Student: The target is the molybdopterin synthase sulfur carrier subunit from Staphylococcus: MQILYFAELKEILKKNTEIIEINDSISVKQLKETINAKYPEVSEKTYQIAVNEEFVQDNDTVKNMDIVALIPPVSGG

The starting antibody Fv is: VH: EVQLQQSGAELVRPGASVKLSCTASGFTSKFYLMHWVKQRPEQGLEWIGRILPVAGLAEYDPSFQGKATITADTSSNTAYLELSSLTSEDTAVYYCTRSKLFTEELVEYWGQGTSVTVSS VL: DIQMTQSPASLSASVGETVTITCRASGNIDDYLAWYQQKQGKSPQLLVYNADNLADGVPSRFSGSGSGTQYSLKINSLQPEDFGSYYCQHILGEDSYTFGGGTKLEVK

Predicted structure:
């Protein structure tokens, strides 16, 4: 899957995008756990996850071929 | 049927501000990036910045920090570029352009451009 | 920030010739590079995305190539409608979307 990073996530990680390979599919919860394990520096950050033109919840599925956006909230809001 | 329609030409005085608009039609996704690009007469293209309207997140080229403010109104599918403290260096054609968030594809759609002329 | 150095700045060629325009990035851009054509008085148009993919409707005489920091646009058998300005741009993978300085392609 391809991950897109925005705003503070992009600044902390020093990258806009990354490819992470997964076995067929994982849950959004498992995706968050994968990111937190790989990048402890973002584990306390708040962000929404969007996949396939929709914001998704923890129980939703992400496929290996998906593009996934991690969208932090607007600053000051 | 897919298009980006920009606001009309502007003739403005030095020191004033101007706000340009770019309205998208024929698009169905709220997950897109809107970019602004400057082209001075007989010069190349300069990337100003972009906005992710669904989140209200704008980013700028460092050379446009403090000069440009990019905003969007998702209900009208319109992005805005505000330029402050205008000088002759701001005389240019300004383009909006749109890229899809969830494809690797492209800045495929360009607005027709808005001419801004700064003169005394 | 990634800087894009495009060459040549201007190029004269005859119809039927093959031309090559180059773009060099100051650091690796992982094929996140686009090529645009701009005819005088018109908006830019996408030719190539992700270094080597032709945009829809672009003639097959156009091709993009390269990797890492060095990229090229090639136009085989130049046609009268190909004269104009060409720009490379670093897209996606950086904070800034920097354009190259441009190449003006003129008829000899």
């Amino acid at each position: 899957m391809q991950i897109l990073y925005f705003a503070e996530l992009k600044e902390i990680l020093k990258k806009n995008t990354e490819i992470i390979e997964i076995n067929d599919s994982i849950s959004v919860k498992q995706l968050k756990e994968t990111i937190n394990a790989k990048y402890p520096e973002v584990s306390e950050k708040t962000y929404q996850i969007a996949v396939n033109e929709e914001f998704v919840q923890d129980n939703d599925t992400v496929k290996n071929m998906d593009i996934v956006a991690l969208i932090p909230p607007v600053s000051g809001g | 049927e897919v298009q980006l329609q920009q606001s009309g030409a502007e003739l403005v005085r030095p020191g004033a501000s101007v706000k340009l608009s770019c309205t998208a039609s024929g698009f169905t996704s709220k997950f897109y990036l809107m970019h602004w690009v400057k082209q001075r007469p007989e010069q190349g293209l300069e990337w100003i910045g972009r906005i992710l309207p669904v989140a209200g997140l704008a980013e700028y080229d460092p050379s446009f920090q403090g000069k440009a403010t990019i905003t969007a109104d998702t209900s009208s599918n319109t992005a805005y570029l505000e330029l402050s403290s205008l000088t002759s260096e701001d005389t240019a054609v300004y383009y909006c352009t749109r890229s899809k968030l969830f494809t690797e594809e492209l800045v495929e759609y360009w607005g027709q451009g808005t001419s801004v002329t700064v003169s005394s | 920030d990634i800087q894009m150095t495009q060459s040549p700045a201007s190029l004269s060629a005859s119809v039927g010739e093959t031309v090559t325009i180059t773009c060099r990035a100051s650091g690796n851009i992982d094929d996140y590079l686009a090529w645009y054509q701009q005819k005088q008085g018109k908006s830019p148009q996408l030719l190539v995305y992700n270094a080597d993919n032709l945009a829809d409707g672009v003639p097959s005489r156009f091709s993009g190539s390269g990797s890492g920091t060095q990229y090229s646009l090639k136009i085989n058998s130049l046609q009268p409608e190909d004269f104009g300005s060409y720009y490379c741009q670093h897209i996606l993978g950086e904070d800034s979307y920097t354009f190259g300085g441009g190449t003006k392609l003129e008829v000899k």

Tutor: Every structure and binding outcome here comes from computation, with no experiment behind it.

Student: I number each chain sequentially, with H: for heavy, L: for light and no prefix for the target. Suppose someone swaps in L:L92W. Is that an upgrade?

Tutor: No, the prediction is more of a wash. L:Leu92 in CDR-L3 only grazes Asn16. Tryptophan reaches Leu4, and L:Tyr32 gains a hydrogen bond to Gln2, but these contacts bring no clear benefit. The starting design remains the current lead.

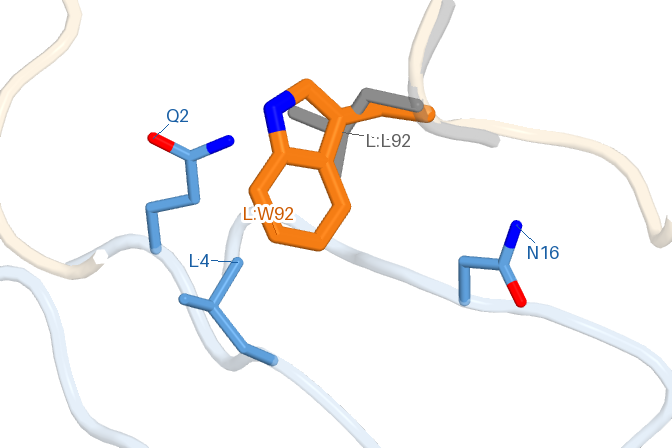
L:L92W, with the old side chain gray, the new one orange, and target residues Gln2, Leu4 and Asn16 blue. Only one of the repeated predictions is pictured each time, with dashes for its possible hydrogen bonds; the description keeps to bonds found in a majority of the models.

Student: Is the L:E94D variant better, worse or the same as the current lead?

Tutor: About the same, as modelled. Glutamate and the shorter aspartate both just brush Lys10 and Asn16 from CDR-L3, so charge and contacts hardly change. The replacement is not kept.

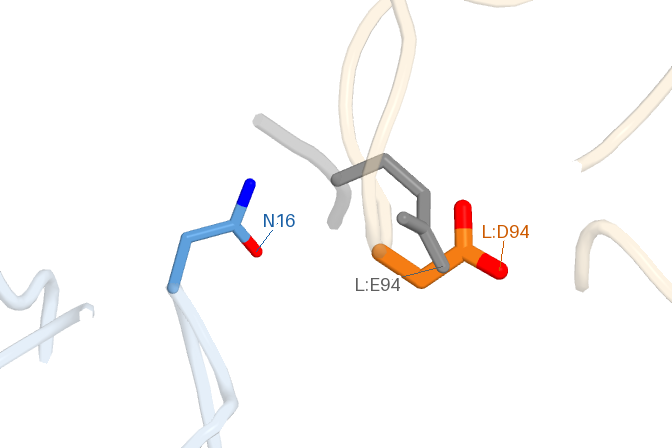
L:E94D beside target Asn16.

Student: Is H:L52Y with H:E59D predicted to be an improvement?

Tutor: No, a large step backward. In CDR-H2, H:Leu52 rests against Phe6 and Ile71, while H:Glu59 forms a salt bridge with Lys10. The variant cannot be placed reliably on the target. Tyrosine may crowd the nonpolar patch, or aspartate may fall short of the lysine, but their effects cannot be separated.

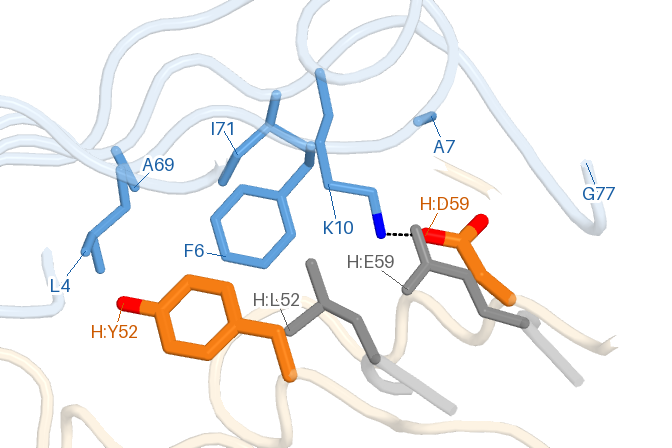
H:L52Y and H:E59D with target Phe6, Lys10 and Ile71.

Student: True or false: H:L101K with L:G93L strengthens binding.

Tutor: False; predicted binding gets much weaker. H:Leu101 in CDR-H3 covers Leu4 and Phe6, and L:Gly93 lightly touches Asn16. The new pose is uncertain. Burying a charge against nonpolar residues is a plausible cost, as is adding bulk where glycine has none.

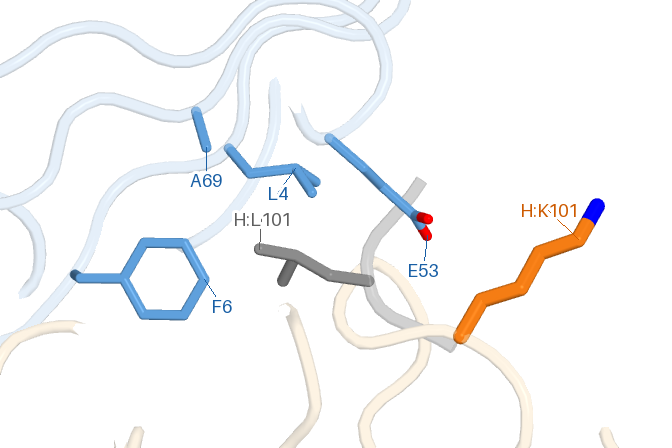
H:L101K with target Leu4, Phe6, Glu53 and Ala69.

Student: Does H:K30V with H:E59M strengthen binding?

Tutor: No, it is expected to be far weaker, and no dependable pose emerges. H:Lys30 in CDR-H1 only skims Phe55, whereas H:Glu59 pairs with Lys10. Neutral methionine cannot make that salt bridge, which may matter, though valine could share the blame.

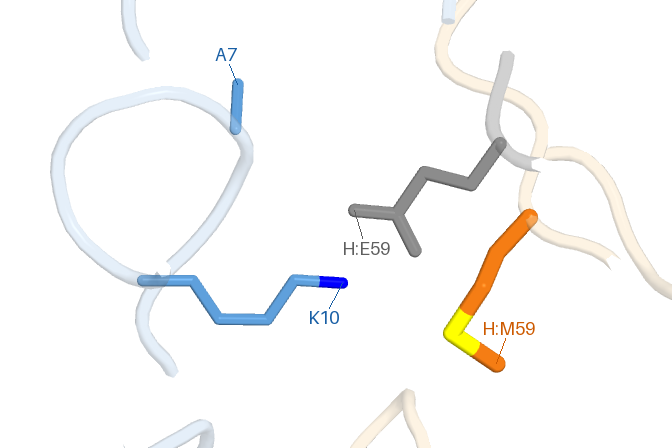
H:E59M near target Ala7 and Lys10.

Student: With H:L101A alone, would the binder hold on more firmly?

Tutor: No, less firmly, by the prediction. The new contacts are unclear, but alanine is probably too short to cover Leu4 and Phe6 as leucine does. Being nonpolar seems insufficient here.

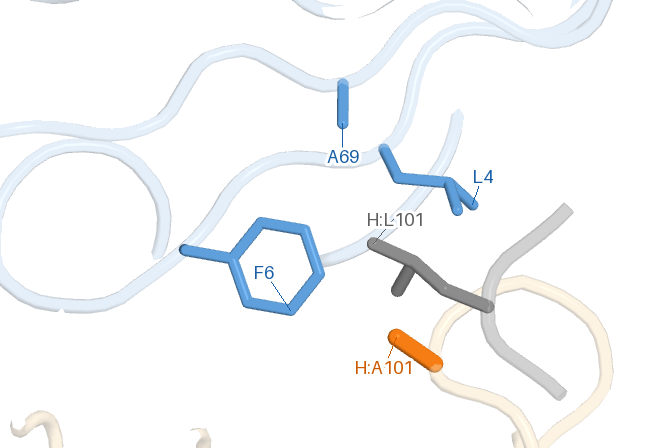
H:L101A with target Leu4, Phe6 and Ala69.

Student: Suppose H:L101P goes in instead. Is that an upgrade?

Tutor: No, a predicted downgrade, again without a trustworthy pose. Proline restricts the backbone and, like alanine, lacks leucine's reach toward Leu4 and Phe6. Together, the replacements here suggest a need for a sizeable hydrophobic side chain.

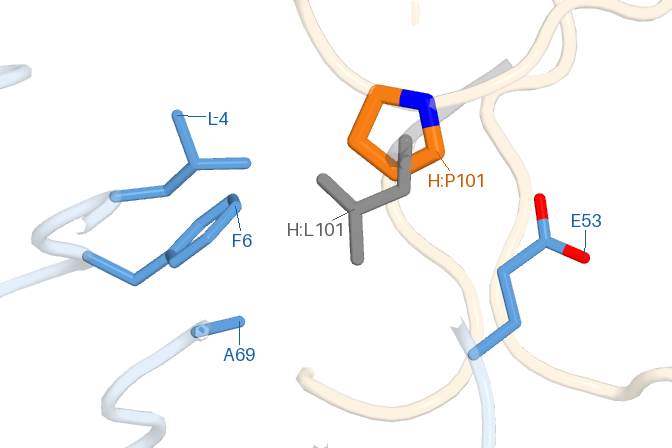
H:L101P with target Leu4, Phe6, Glu53 and Ala69.

Student: Is H:F31G better, worse or the same?

Tutor: Far worse, as computed. H:Phe31 in CDR-H1 lies across Ala50, Glu53, Glu54 and Phe55. The variant's placement is unresolved, but glycine removes the whole ring and may also loosen the loop.

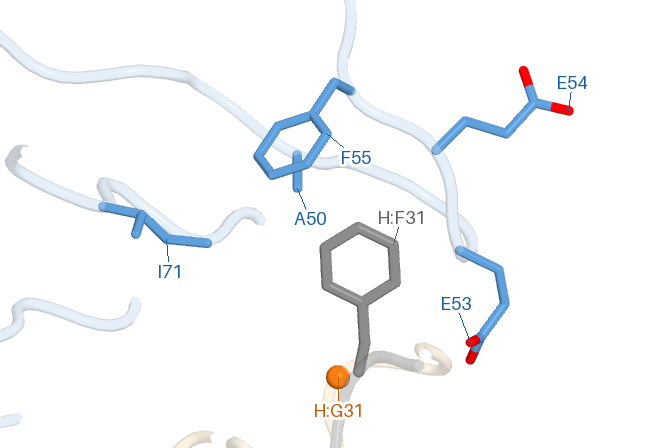
H:F31G, with the variant laid onto the earlier design's pose, near target Ala50, Glu53, Glu54 and Phe55.

Student: Is H:L57K predicted to improve on the current lead?

Tutor: No, a step backward. H:Leu57 in CDR-H2 nestles against Ala7, Pro72 and Val74. Lysine gives no reliable pose, perhaps because those nonpolar side chains offer its charge no partner.

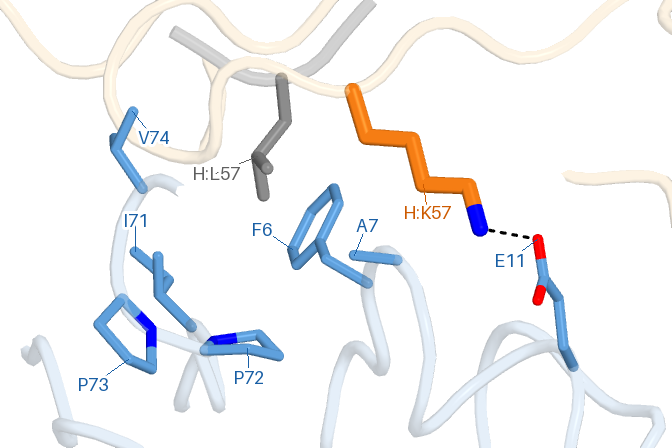
H:L57K with target Ala7, Pro72 and Val74.

Student: True or false: H:S29E strengthens binding.

Tutor: True, predicted binding improves greatly, and this becomes the current lead. H:Ser29 in CDR-H1 hydrogen-bonds to Glu53, whereas glutamate packs against it. The backbones of H:Lys30 and H:Phe31 now hydrogen-bond to Glu53, and H:Phe31 also reaches Ile71. Charge alone would argue against neighbouring glutamates, so the gain probably comes from better seating of the loop.

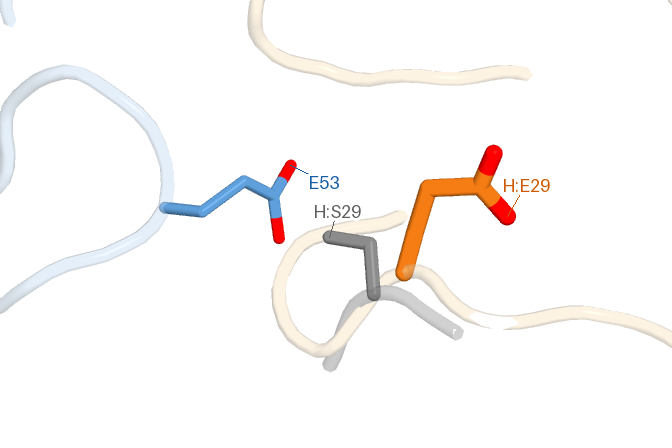
H:S29E beside target Glu53.

Student: Does adding H:K100P and L:E94Y strengthen binding?

Tutor: Yes, it strengthens modelled binding, and both carry forward. Neither lysine nor proline at H:100 in CDR-H3 keeps a steady contact with the target. L:Glu94 merely brushes Lys10, Lys14 and Asn16, while tyrosine lies against Leu4, Phe6 and Asn16 and hydrogen-bonds to the backbones of Tyr5 and Asn16. A ring with a hydroxyl plausibly suits this mixed surface, although proline may contribute by shaping its loop.

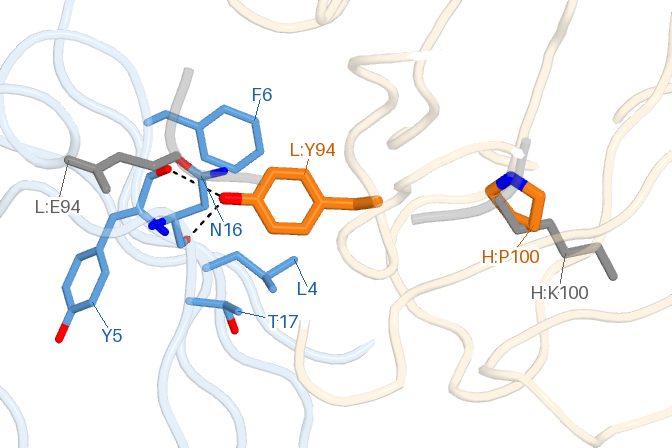
L:E94Y and H:K100P, with the old binder laid onto the new pose, near target Leu4, Tyr5, Phe6 and Asn16.

Student: With H:E29S and L:Y94D, would the binder hold on more firmly?

Tutor: No, less firmly, in the model. Serine regains its hydrogen bond to Glu53, but the neighbouring backbone bonds to Glu53 disappear, as does the contact of H:Phe31 with Ile71. Aspartate gives up tyrosine's packing and hydrogen bonds, only grazing Lys10, Lys14 and Asn16. Either replacement could explain the decline.

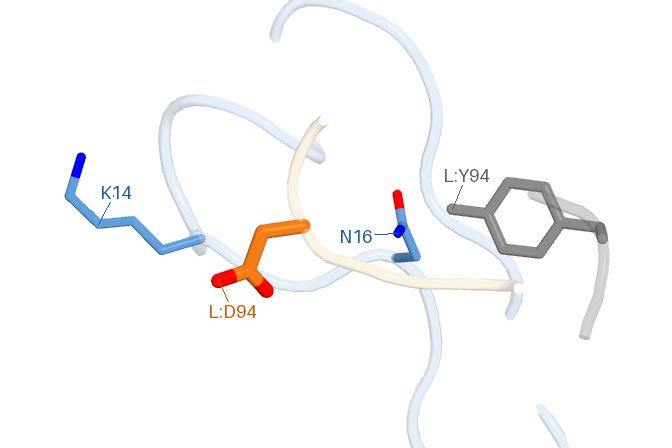
L:Y94D, with the old binder laid onto the new pose, near target Lys14 and Asn16.

Student: Suppose someone swaps in H:F102D and L:L92N. Is that an upgrade?

Tutor: No, a large predicted downgrade. H:Phe102 in CDR-H3 sits among Ala50, Val51, Glu53, Ile67 and Ala69, while aspartate contacts Leu4 instead. Asparagine at L:92 loses leucine's contact with Asn16. Other contacts shift too, and a new salt bridge from H:Lys30 to Glu54 does not compensate. An acid probably fits poorly in a mostly nonpolar site bordered by Glu53, though this pair does not isolate it.

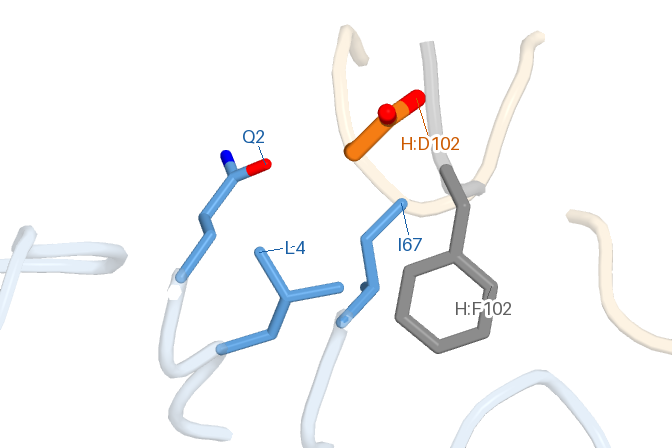
H:F102D, with the old binder laid onto the new pose, near target Gln2, Leu4 and Ile67.

Student: Is H:L57Y better, worse or the same?

Tutor: Worse, as predicted. In the current lead, H:Leu57 touches Ala7 and Val74. Tyrosine trades Val74 for Phe6, and L:Tyr94 loses its hydrogen bond to the Asn16 backbone. The larger ring may nudge the binder out of position.

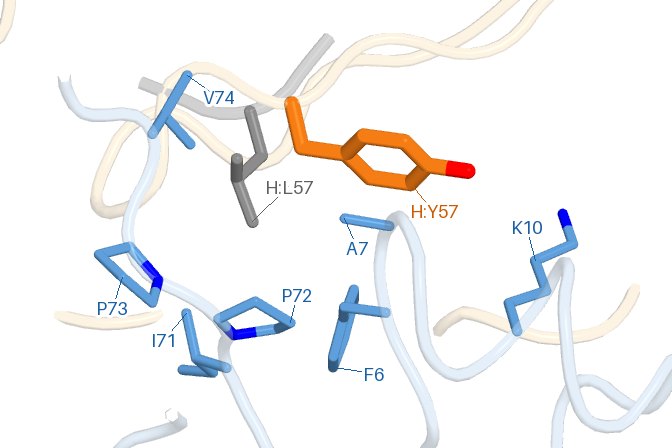
H:L57Y with target Phe6, Ala7 and Val74.

Student: Is H:L57W with H:E104L predicted to be an improvement?

Tutor: No, a step backward. Tryptophan also trades Val74 for Phe6. In CDR-H3, H:Glu104 skims Met65 and Ile67, and leucine there just brushes Gln2. Meanwhile H:Leu52 loses Phe6, and L:Tyr94 loses its bonds to the Tyr5 and Asn16 backbones. The resemblance to H:L57Y suggests excess bulk, but H:E104L may contribute.

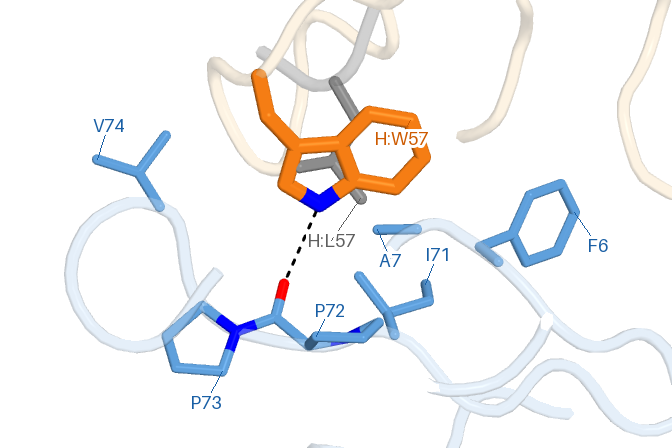
H:L57W with target Phe6, Ala7 and Val74.

Student: True or false: H:L57R strengthens binding.

Tutor: False; computed binding gets much weaker. Arginine keeps Ala7 but loses Val74. That alone hardly explains so large a drop, though, as with lysine, a charge on this nonpolar patch may be costly.

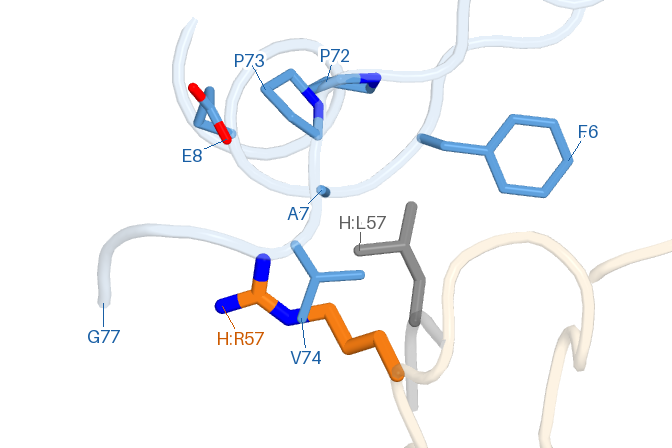
H:L57R with target Ala7, Glu8, Pro72 and Val74.

Student: Does H:S99E strengthen binding?

Tutor: Yes, it strengthens predicted binding and is kept. Neither serine nor glutamate at this CDR-H3 position steadily touches the target, so the effect appears indirect. H:Leu33 gains contact with Phe6, H:Phe102 with Asn52 and L:Tyr32 with Thr17, while H:Arg50 no longer sits close to the like-charged Lys10. These changes may outweigh L:Tyr94 losing Leu4 and its bond to the Tyr5 backbone. The contacts do not reveal how glutamate causes them.

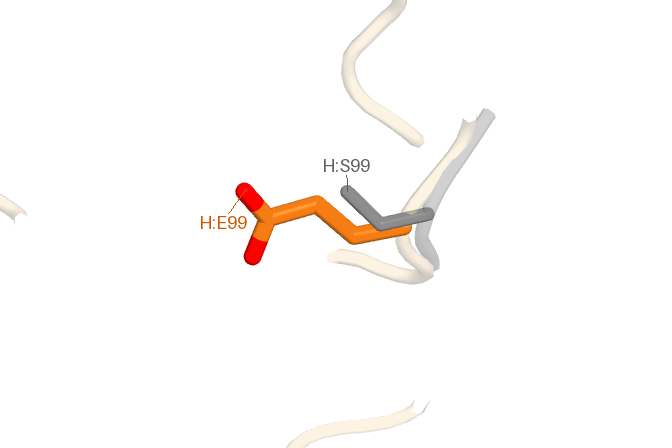
H:S99E, with no target residue close enough to be drawn.

Student: Which design is best overall?

Tutor: The one carrying H:S29E, H:S99E, H:K100P and L:E94Y. It has a confidently modelled interface and is predicted to bind far better than the start: VH: EVQLQQSGAELVRPGASVKLSCTASGFTEKFYLMHWVKQRPEQGLEWIGRILPVAGLAEYDPSFQGKATITADTSSNTAYLELSSLTSEDTAVYYCTREPLFTEELVEYWGQGTSVTVSS VL: DIQMTQSPASLSASVGETVTITCRASGNIDDYLAWYQQKQGKSPQLLVYNADNLADGVPSRFSGSGSGTQYSLKINSLQPEDFGSYYCQHILGYDSYTFGGGTKLEVK

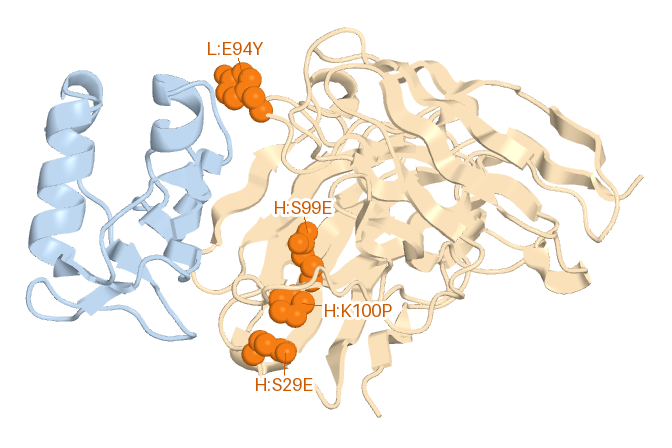
The whole final complex, with the target pale blue, the binder pale orange and side chains that differ from the start as orange spheres.

Student: What does this target want from a binder?

Tutor: The predictions favor a hydrophobic core of well-fitted side chains. That means aromatic rings at H:31, over Ala50, Phe55 and Ile71, and probably at H:102, beside Ile67 and Ala69. It also means leucine at H:101 against Leu4 and Phe6, and at H:57 against Ala7, Pro72 and Val74. H:Leu52 on Phe6 and Ile71 and the salt bridge from H:Glu59 to Lys10 look worth keeping, although the evidence, as for H:Phe102, comes from paired replacements.

Around that core, they favor glutamate at H:29, with the adjacent backbone bonding to Glu53, and glutamate at H:99, away from the target. Tyrosine at L:94, which ends up against Lys10, Glu11 and Lys14, is favored alongside proline at H:100. They argue against shrinking the core side chains, placing charges on the nonpolar patches, or putting a large ring at H:57.